Designing a minibinder against ribosomal protein bS6

The site on the small ribosomal subunit protein bS6 from Sediminispirochaeta poses a problem of mixed chemistry. Its strands present aliphatic and aromatic side chains beside both acidic and basic ones, and an adjoining loop adds more hydrophobic surface. A binder has to cover the nonpolar parts while accommodating the charges around them.

The target sequence is: MRTYELTTIFKMSDEEFSKGKEFVSAELEKAGATIKSQEDKGIREFAYPIKKEKRGRYLYLETELNPAKVIDLERAFLLSDSVLKFLFVKKES

The starting design, a 90-residue minibinder, is: MLKEFRQKFTEAYLVYVSNPKFKGYRPNLKKILESAVKFSDEYAKSGSQSLIDEFRDFLNGIVSSYDESNPLVEFAKGGLELLSELEASR

The two are predicted to dock like this:
Amino acid sequence: MRTYELTTIFKMSDEEFSKGKEFVSAELEKAGATIKSQEDKGIREFAYPIKKEKRGRYLYLETELNPAKVIDLERAFLLSDSVLKFLFVKKES
Amino acid sequence: MLKEFRQKFTEAYLVYVSNPKFKGYRPNLKKILESAVKFSDEYAKSGSQSLIDEFRDFLNGIVSSYDESNPLVEFAKGGLELLSELEASR
Repeated sequence: MRTYELTTIFKMSDEEFSKGKEFVSAELEKAGATIKSQEDKGIREFAYPIKKEKRGRYLYLETELNPAKVIDLERAFLLSDSVLKFLFVKKES
Repeated sequence: MLKEFRQKFTEAYLVYVSNPKFKGYRPNLKKILESAVKFSDEYAKSGSQSLIDEFRDFLNGIVSSYDESNPLVEFAKGGLELLSELEASR
């Protein structure tokens, strides 16, 4: 088990954000992850559009999970219409 | 402040990597992000000013190596601002 920082970006509407957040949480739970914290960073304007969106809502998570599960989670997030962008960064502390 | 530095650097990366303007520079963008993450991990351990100075030199090297209109310069300049904010918060 390792701690990861997970940055996620969703479409800005409340409906799309709620759907995307629920999807990410469900996939993390399916992988046996422990969500240590979540931070709704709010809506931010992009310097450049992402998938034709000019703004998005950011959710930052800290999660403990088995490193072997990360690639499956990344695949699931890439296939999702609910997640604009994401990145896992391993936390060394 | 170090947590916020990492978050903002990562956020900028995700926006830039998504833009066709940066398509030819995606490996360079990844290396810059990896350098920022490595810096932040080491700085968390020691708090050493030399790590800040070294990472600043790395970003300045990018700014001086490319034309001002180059997308990598835009990312590096944003990184220098974030690094200055981190340094000021000590």

All structures and outcomes here come from computational prediction, and none has been confirmed by experiment. Each round makes one edit to the template, meaning the best design so far, and is judged against it.

At the outset, the binder's first helix supplies most of the interface, lying across the target's strands and reaching the target loop that runs from Phe46 to Ile50. The binder loop after that helix, together with the fourth helix, meets target Tyr48, while the second helix touches target Val89 and Glu92.

Round 1 makes Asp41Asn in the binder's second helix, and the predicted association with the target is strongly disfavored relative to the template. Asp41 rests against target Glu92, a pairing of like charges that a neutral amide might be expected to relieve. Instead, Asn41 holds no steady contact and the binder shifts its pose. Binder Phe58 and Gly61 pick up target Val89 and Lys90, but binder Thr10 leaves Leu87, Val37 leaves Val89, and Lys21 loses its hydrogen bond to Tyr48. The contacts do not explain why the acid is preferred. Asp41 stays.

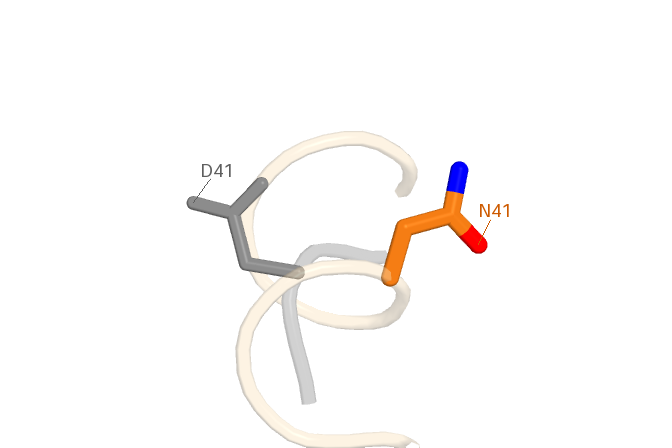
Asp41Asn, with the old binder laid onto the new pose and no target residue near enough to draw; close-ups show the old side chain in gray, the new one in orange and target residues in blue. Throughout, dashed lines are the polar contacts of just the one model drawn; the text goes by what most predictions agree on, which may be fewer bonds.

Round 2 introduces Glu11Met into the first helix, a predicted improvement for binding. Glu11 forms a salt bridge with target Arg44 and lies against target Tyr58. Methionine gives up the bridge and packs against both residues. Elsewhere, binder Ser18 settles against target Lys85, while the Thr10 contact with Leu87 and the Lys21 hydrogen bond to Tyr48 disappear. A flexible nonpolar chain probably suits the tyrosine ring and the hydrocarbon stem of the arginine, without the cost of stripping water from a carboxylate. Met11 enters the template.

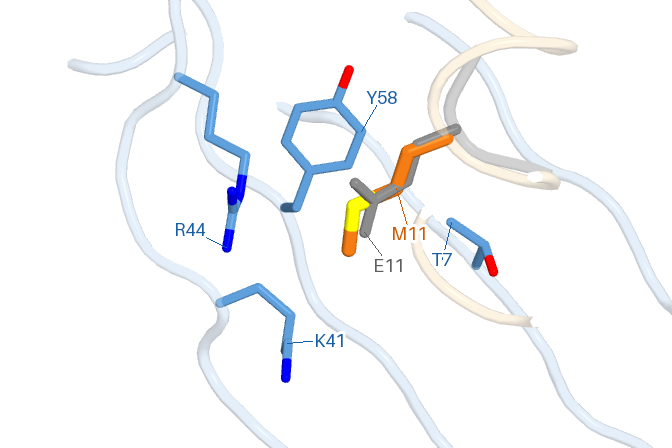
Glu11Met with target Thr7, Lys41, Arg44 and Tyr58.

In round 3, Ser18Tyr goes in at the end of the first helix, and predicted affinity falls sharply. The serine sits against target Ile50 and Lys85, whereas the tyrosine keeps only Lys85. Along the same helix, binder Leu14 loses target Phe86, and Val15 and Tyr16 both lose Tyr48. The ring seems too large for this spot and may prop the helix away from the target loop. The template keeps Ser18.

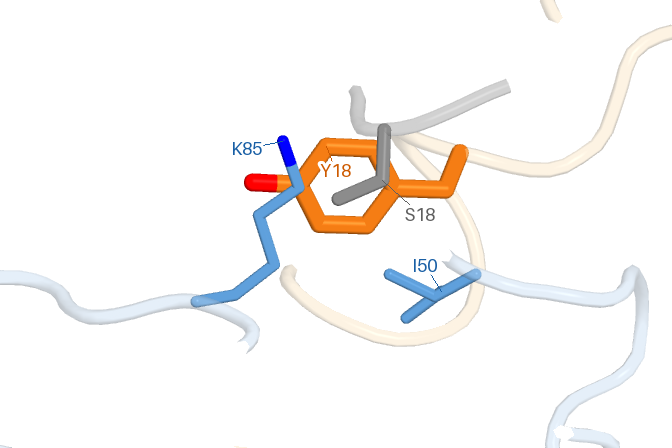
Ser18Tyr with target Ile50 and Lys85.

Round 4 tries Tyr13Leu in the first helix, which is expected to weaken the complex greatly. Tyr13 leans on target Leu87, and with leucine in its place the binder has no reliably predicted pose. Leucine is a reasonable partner for another leucine, so hydrophobicity alone appears insufficient. The reach or flat face of the tyrosine may matter, either at the interface or within the binder's fold. The edit is dropped.

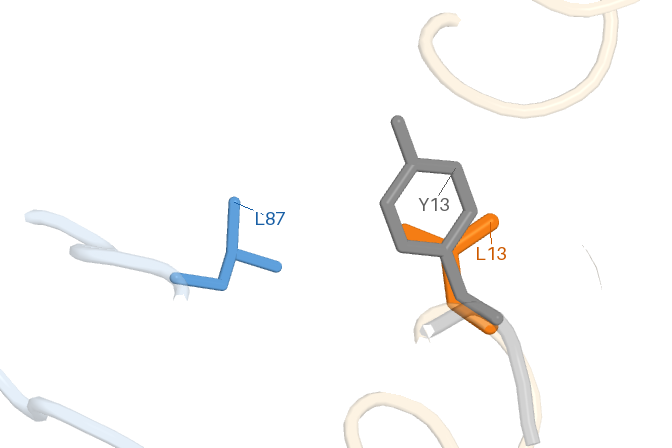
Tyr13Leu with target Leu87.

Round 5 returns to Asp41Asn, now on the template carrying Met11, and the modelled association is far less favorable than the template's. Where the aspartate lies against target Glu92, the asparagine only grazes it. Binder Ser18 loses target Lys85, and binder Glu74 loses both its hydrogen bond and its packing with target Tyr48. The same result on two backgrounds suggests a real preference within the predictions, and Asp41 remains.

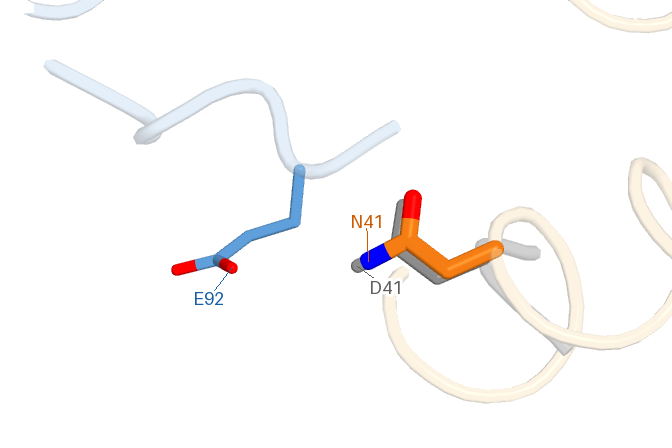
Asp41Asn with target Glu92.

Round 6 places Leu14Phe in the first helix, a major setback for predicted binding. Leu14 sits at the heart of the interface, nestled among target Thr7, Ile9, Phe86 and Leu87. With phenylalanine, no dependable pose emerges. The site is largely nonpolar, so the likely problem is shape: a rigid ring may not fit the space that a branched leucine fills. Leu14 is retained.

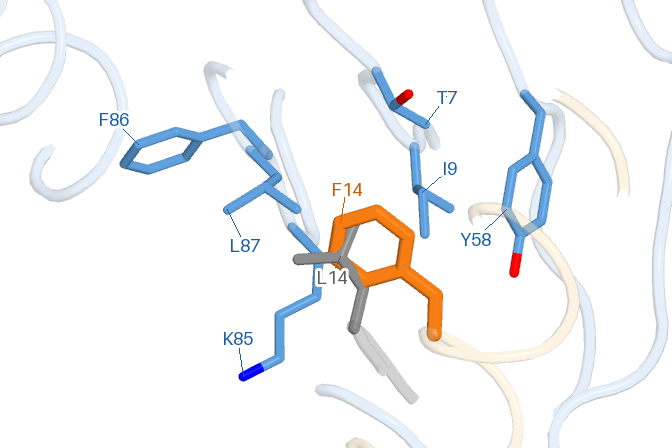
Leu14Phe with target Thr7, Ile9, Tyr58, Lys85, Phe86 and Leu87.

With Val15Phe, the first-helix edit of round 7, computed affinity falls. Valine meets Phe46, Ala47 and Tyr48 in the target loop, and phenylalanine keeps the first two but loses Tyr48. Binder Pro20 gains a contact with Tyr48, yet Tyr16 parts from it, Leu14 from target Phe86 and Ser18 from target Lys85. These losses resemble those of Ser18Tyr, suggesting that extra bulk here also disturbs the seating of the helix. The template keeps Val15.

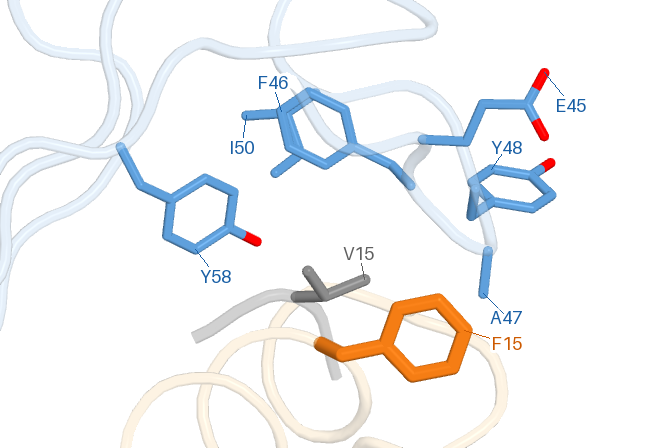
Val15Phe with target Glu45, Phe46, Ala47, Tyr48, Ile50 and Tyr58.

Round 8 tests Leu14His, which is predicted to leave the complex much weaker. The leucine's fit against target Thr7, Ile9, Phe86 and Leu87 again gives way to a pose too uncertain to interpret. Histidine is smaller and more polar than phenylalanine, but both are flat rings, so the position appears to need aliphatic shape as well as nonpolar character. Leu14 stays.

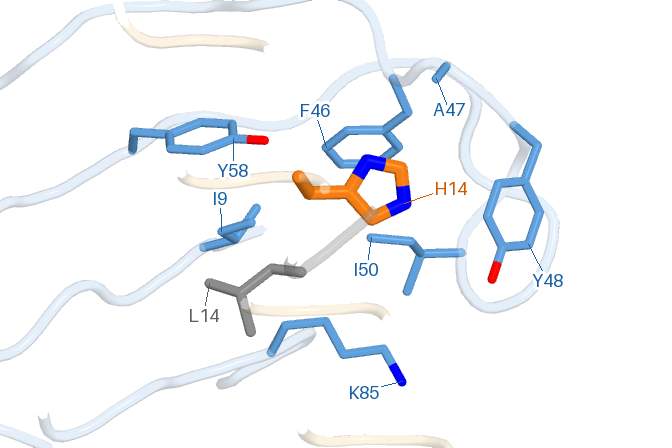
Leu14His with target Ile9, Phe46, Ala47, Tyr48, Ile50, Tyr58 and Lys85.

Round 9 brings Lys8Glu to the first helix, and the predicted association is favored over the template. Lys8 has no lasting contact with the target, whereas Glu8 forms a salt bridge with target Arg44. That arginine lost its acidic partner when binder position 11 became methionine. It now has a carboxylate from one helical turn away while Met11 keeps its packing, and removing a positive charge from its neighborhood may also help. Glu8 is carried forward.

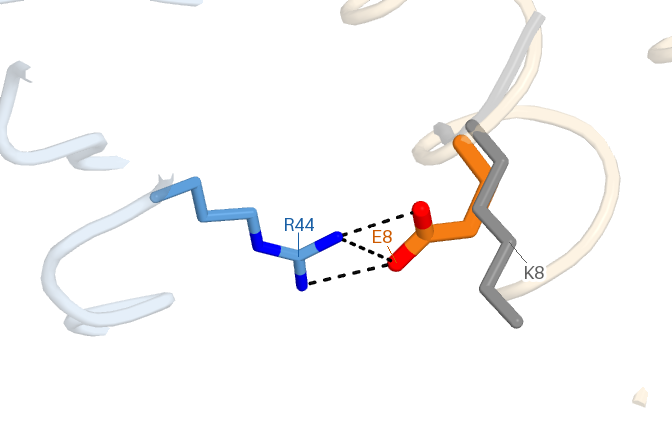
Lys8Glu with target Arg44.

Round 10 introduces Phe22Tyr into the loop after the first helix, a large setback for modelled binding. Phe22 lies against target Tyr48, but Tyr22 makes no consistent contact with the target. Binder Val15 also loses Ala47 and Tyr48, and binder Glu74 no longer packs against Tyr48. The only chemical difference is a hydroxyl, which suggests a snug, nonpolar setting with little room for a polar tip. Phe22 is kept.

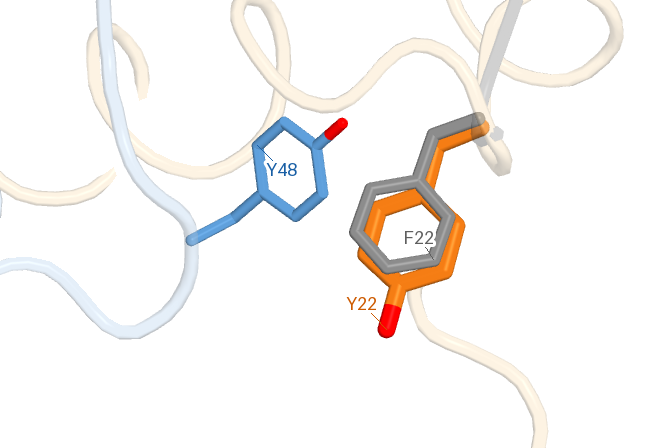
Phe22Tyr with target Tyr48.

When round 11 puts Phe22Val at the same position, predicted affinity drops steeply. The ring that meets target Tyr48 is gone, and the binder can no longer be placed with confidence. Valine is nonpolar but probably too short to fill the space. Taken with the tyrosine result, this points to a need for both the size and the nonpolar character of phenylalanine, which remains in the template.

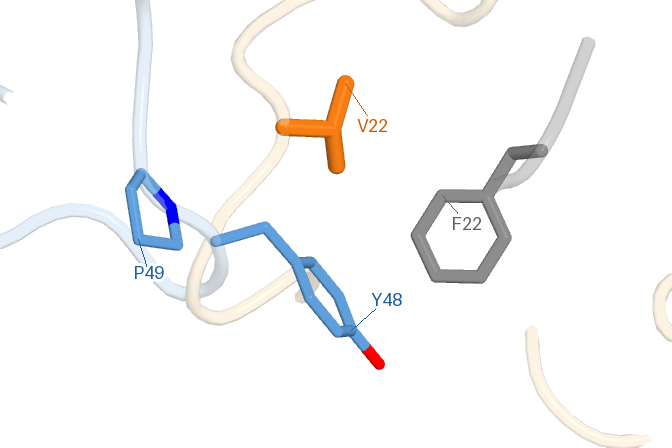
Phe22Val, laid onto the earlier design's pose, with target Tyr48 and Pro49.

Round 12 makes Lys77Arg in the fourth helix, which is expected to leave the strength of the complex about the same. Neither side chain engages the target steadily, and the charge is conserved, so little difference is to be expected. The template keeps Lys77.

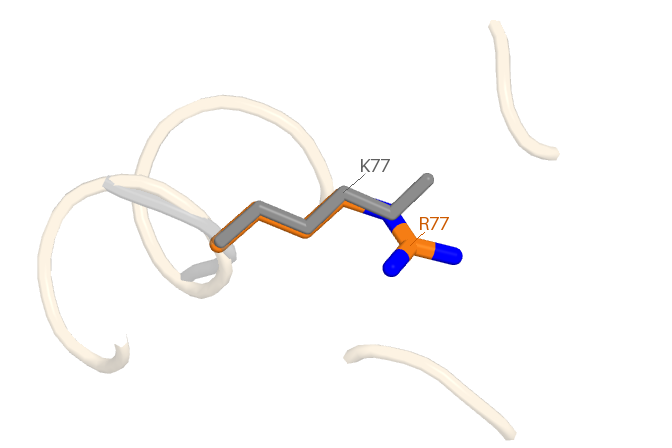
Lys77Arg, with no target residue near enough to draw.

For the binder carrying Asn19Pro, the edit of round 13, the computed association is more favorable than the template's. Position 19 lies in the loop just past the first helix, and both asparagine and proline rest on target Tyr48. The only other change is that binder Ser18 loses target Lys85, so the contacts alone do not account for the gain. Proline may stiffen the loop in a useful shape, and its ring offers a nonpolar face that suits an aromatic partner. Pro19 joins the template.

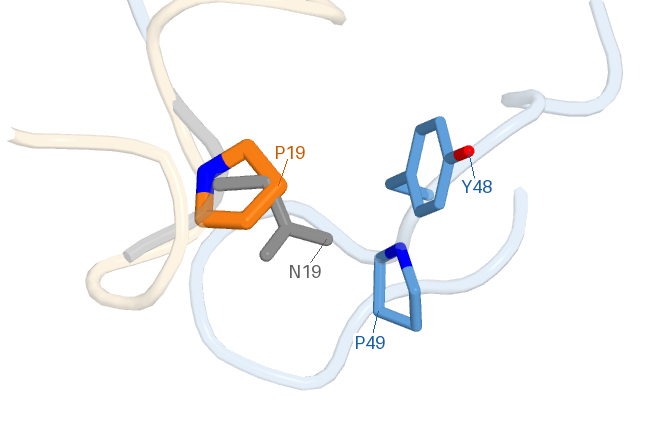
Asn19Pro with target Tyr48 and Pro49.

Round 14 tries Asp41Gly in the second helix, and it is a severe setback for predicted binding. Glycine removes the side chain next to target Glu92, and no trustworthy pose results. Glycine tends to destabilize helices, but that cannot explain why asparagine also fares badly. The shared change is loss of the carboxylate, which may support the binder's own structure in a way the interface contacts do not reveal. Asp41 stays.

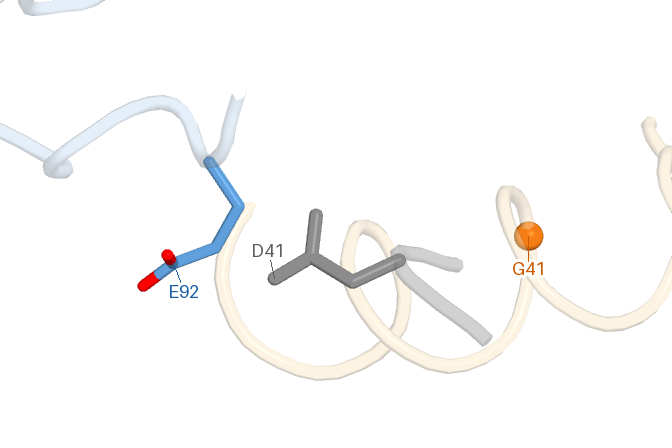
Asp41Gly, laid onto the earlier design's pose, with target Glu92.

In round 15, Lys23Ala goes into the second helix, and predicted affinity holds. Neither residue makes a steady contact with the target. Although it follows directly after the sensitive Phe22, this position appears to contribute little to the interface. The template is unchanged.

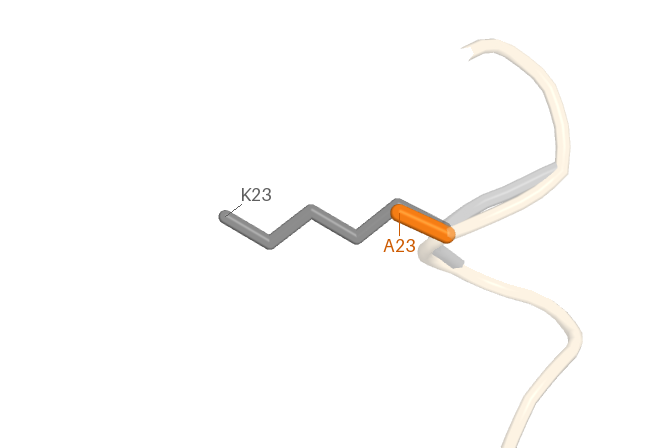
Lys23Ala, with no target residue near enough to draw.

Round 16 applies Met11Glu, restoring the original first-helix residue, and this is expected to weaken the complex. Met11 now packs against target Lys41, Arg44 and Tyr58. Glutamate regains the salt bridge to Arg44 and keeps Tyr58, but gives up the packing on Lys41 and Arg44. Methionine is thus preferred both with and without Glu8, which supports the inference that nonpolar cover is worth more here than a charge pair. Met11 is retained.

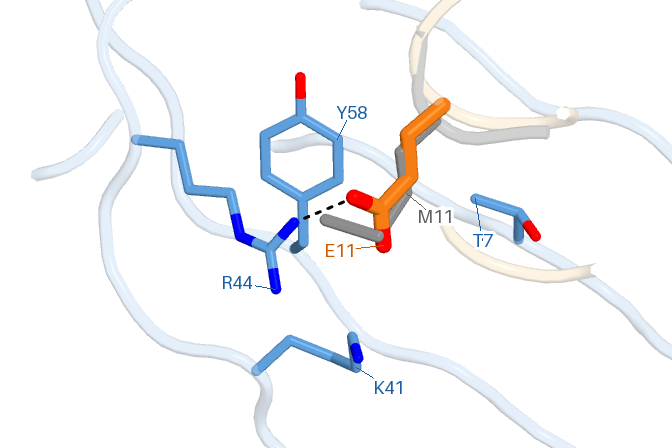
Met11Glu with target Thr7, Lys41, Arg44 and Tyr58.

The best design overall carries Lys8Glu/Glu11Met/Asn19Pro. It is predicted to bind far better than the starting design, and its interface is modelled with confidence.

Its sequence is: MLKEFRQEFTMAYLVYVSPPKFKGYRPNLKKILESAVKFSDEYAKSGSQSLIDEFRDFLNGIVSSYDESNPLVEFAKGGLELLSELEASR

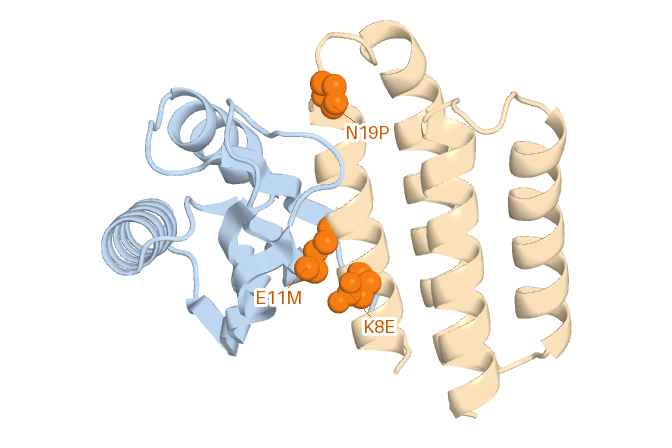
The final complex, with the target in pale blue, the binder in pale orange and the side chains that differ from the start as orange spheres.

The predictions favor a binder whose first helix sits closely on the target's strands. They call for leucine at binder position 14, among target Thr7, Ile9, Lys85, Phe86 and Leu87, and tyrosine at 13 against target Leu87. Around target Arg44 they favor dividing the work, with a flexible nonpolar methionine at 11 for packing and a glutamate at 8 for the salt bridge. Binder Lys3, Arg6 and Gln7 add polar links to target Glu39, Glu5 and Lys41, though no edit tests their importance.

At the target loop around Tyr48 and Ile50, the predictions favor compact side chains at binder positions 15 and 18, proline at 19 and phenylalanine at 22, with the untested Tyr16 and Glu74 also meeting Tyr48. They disfavor aromatic rings at 14, 15 and 18, leucine at 13, and either an added hydroxyl or a much smaller side chain at 22. They also disfavor replacing binder Asp41 with asparagine or glycine, despite the like charge of target Glu92. The edits at 23 and 77, which make no steady target contact, bring no predicted gain.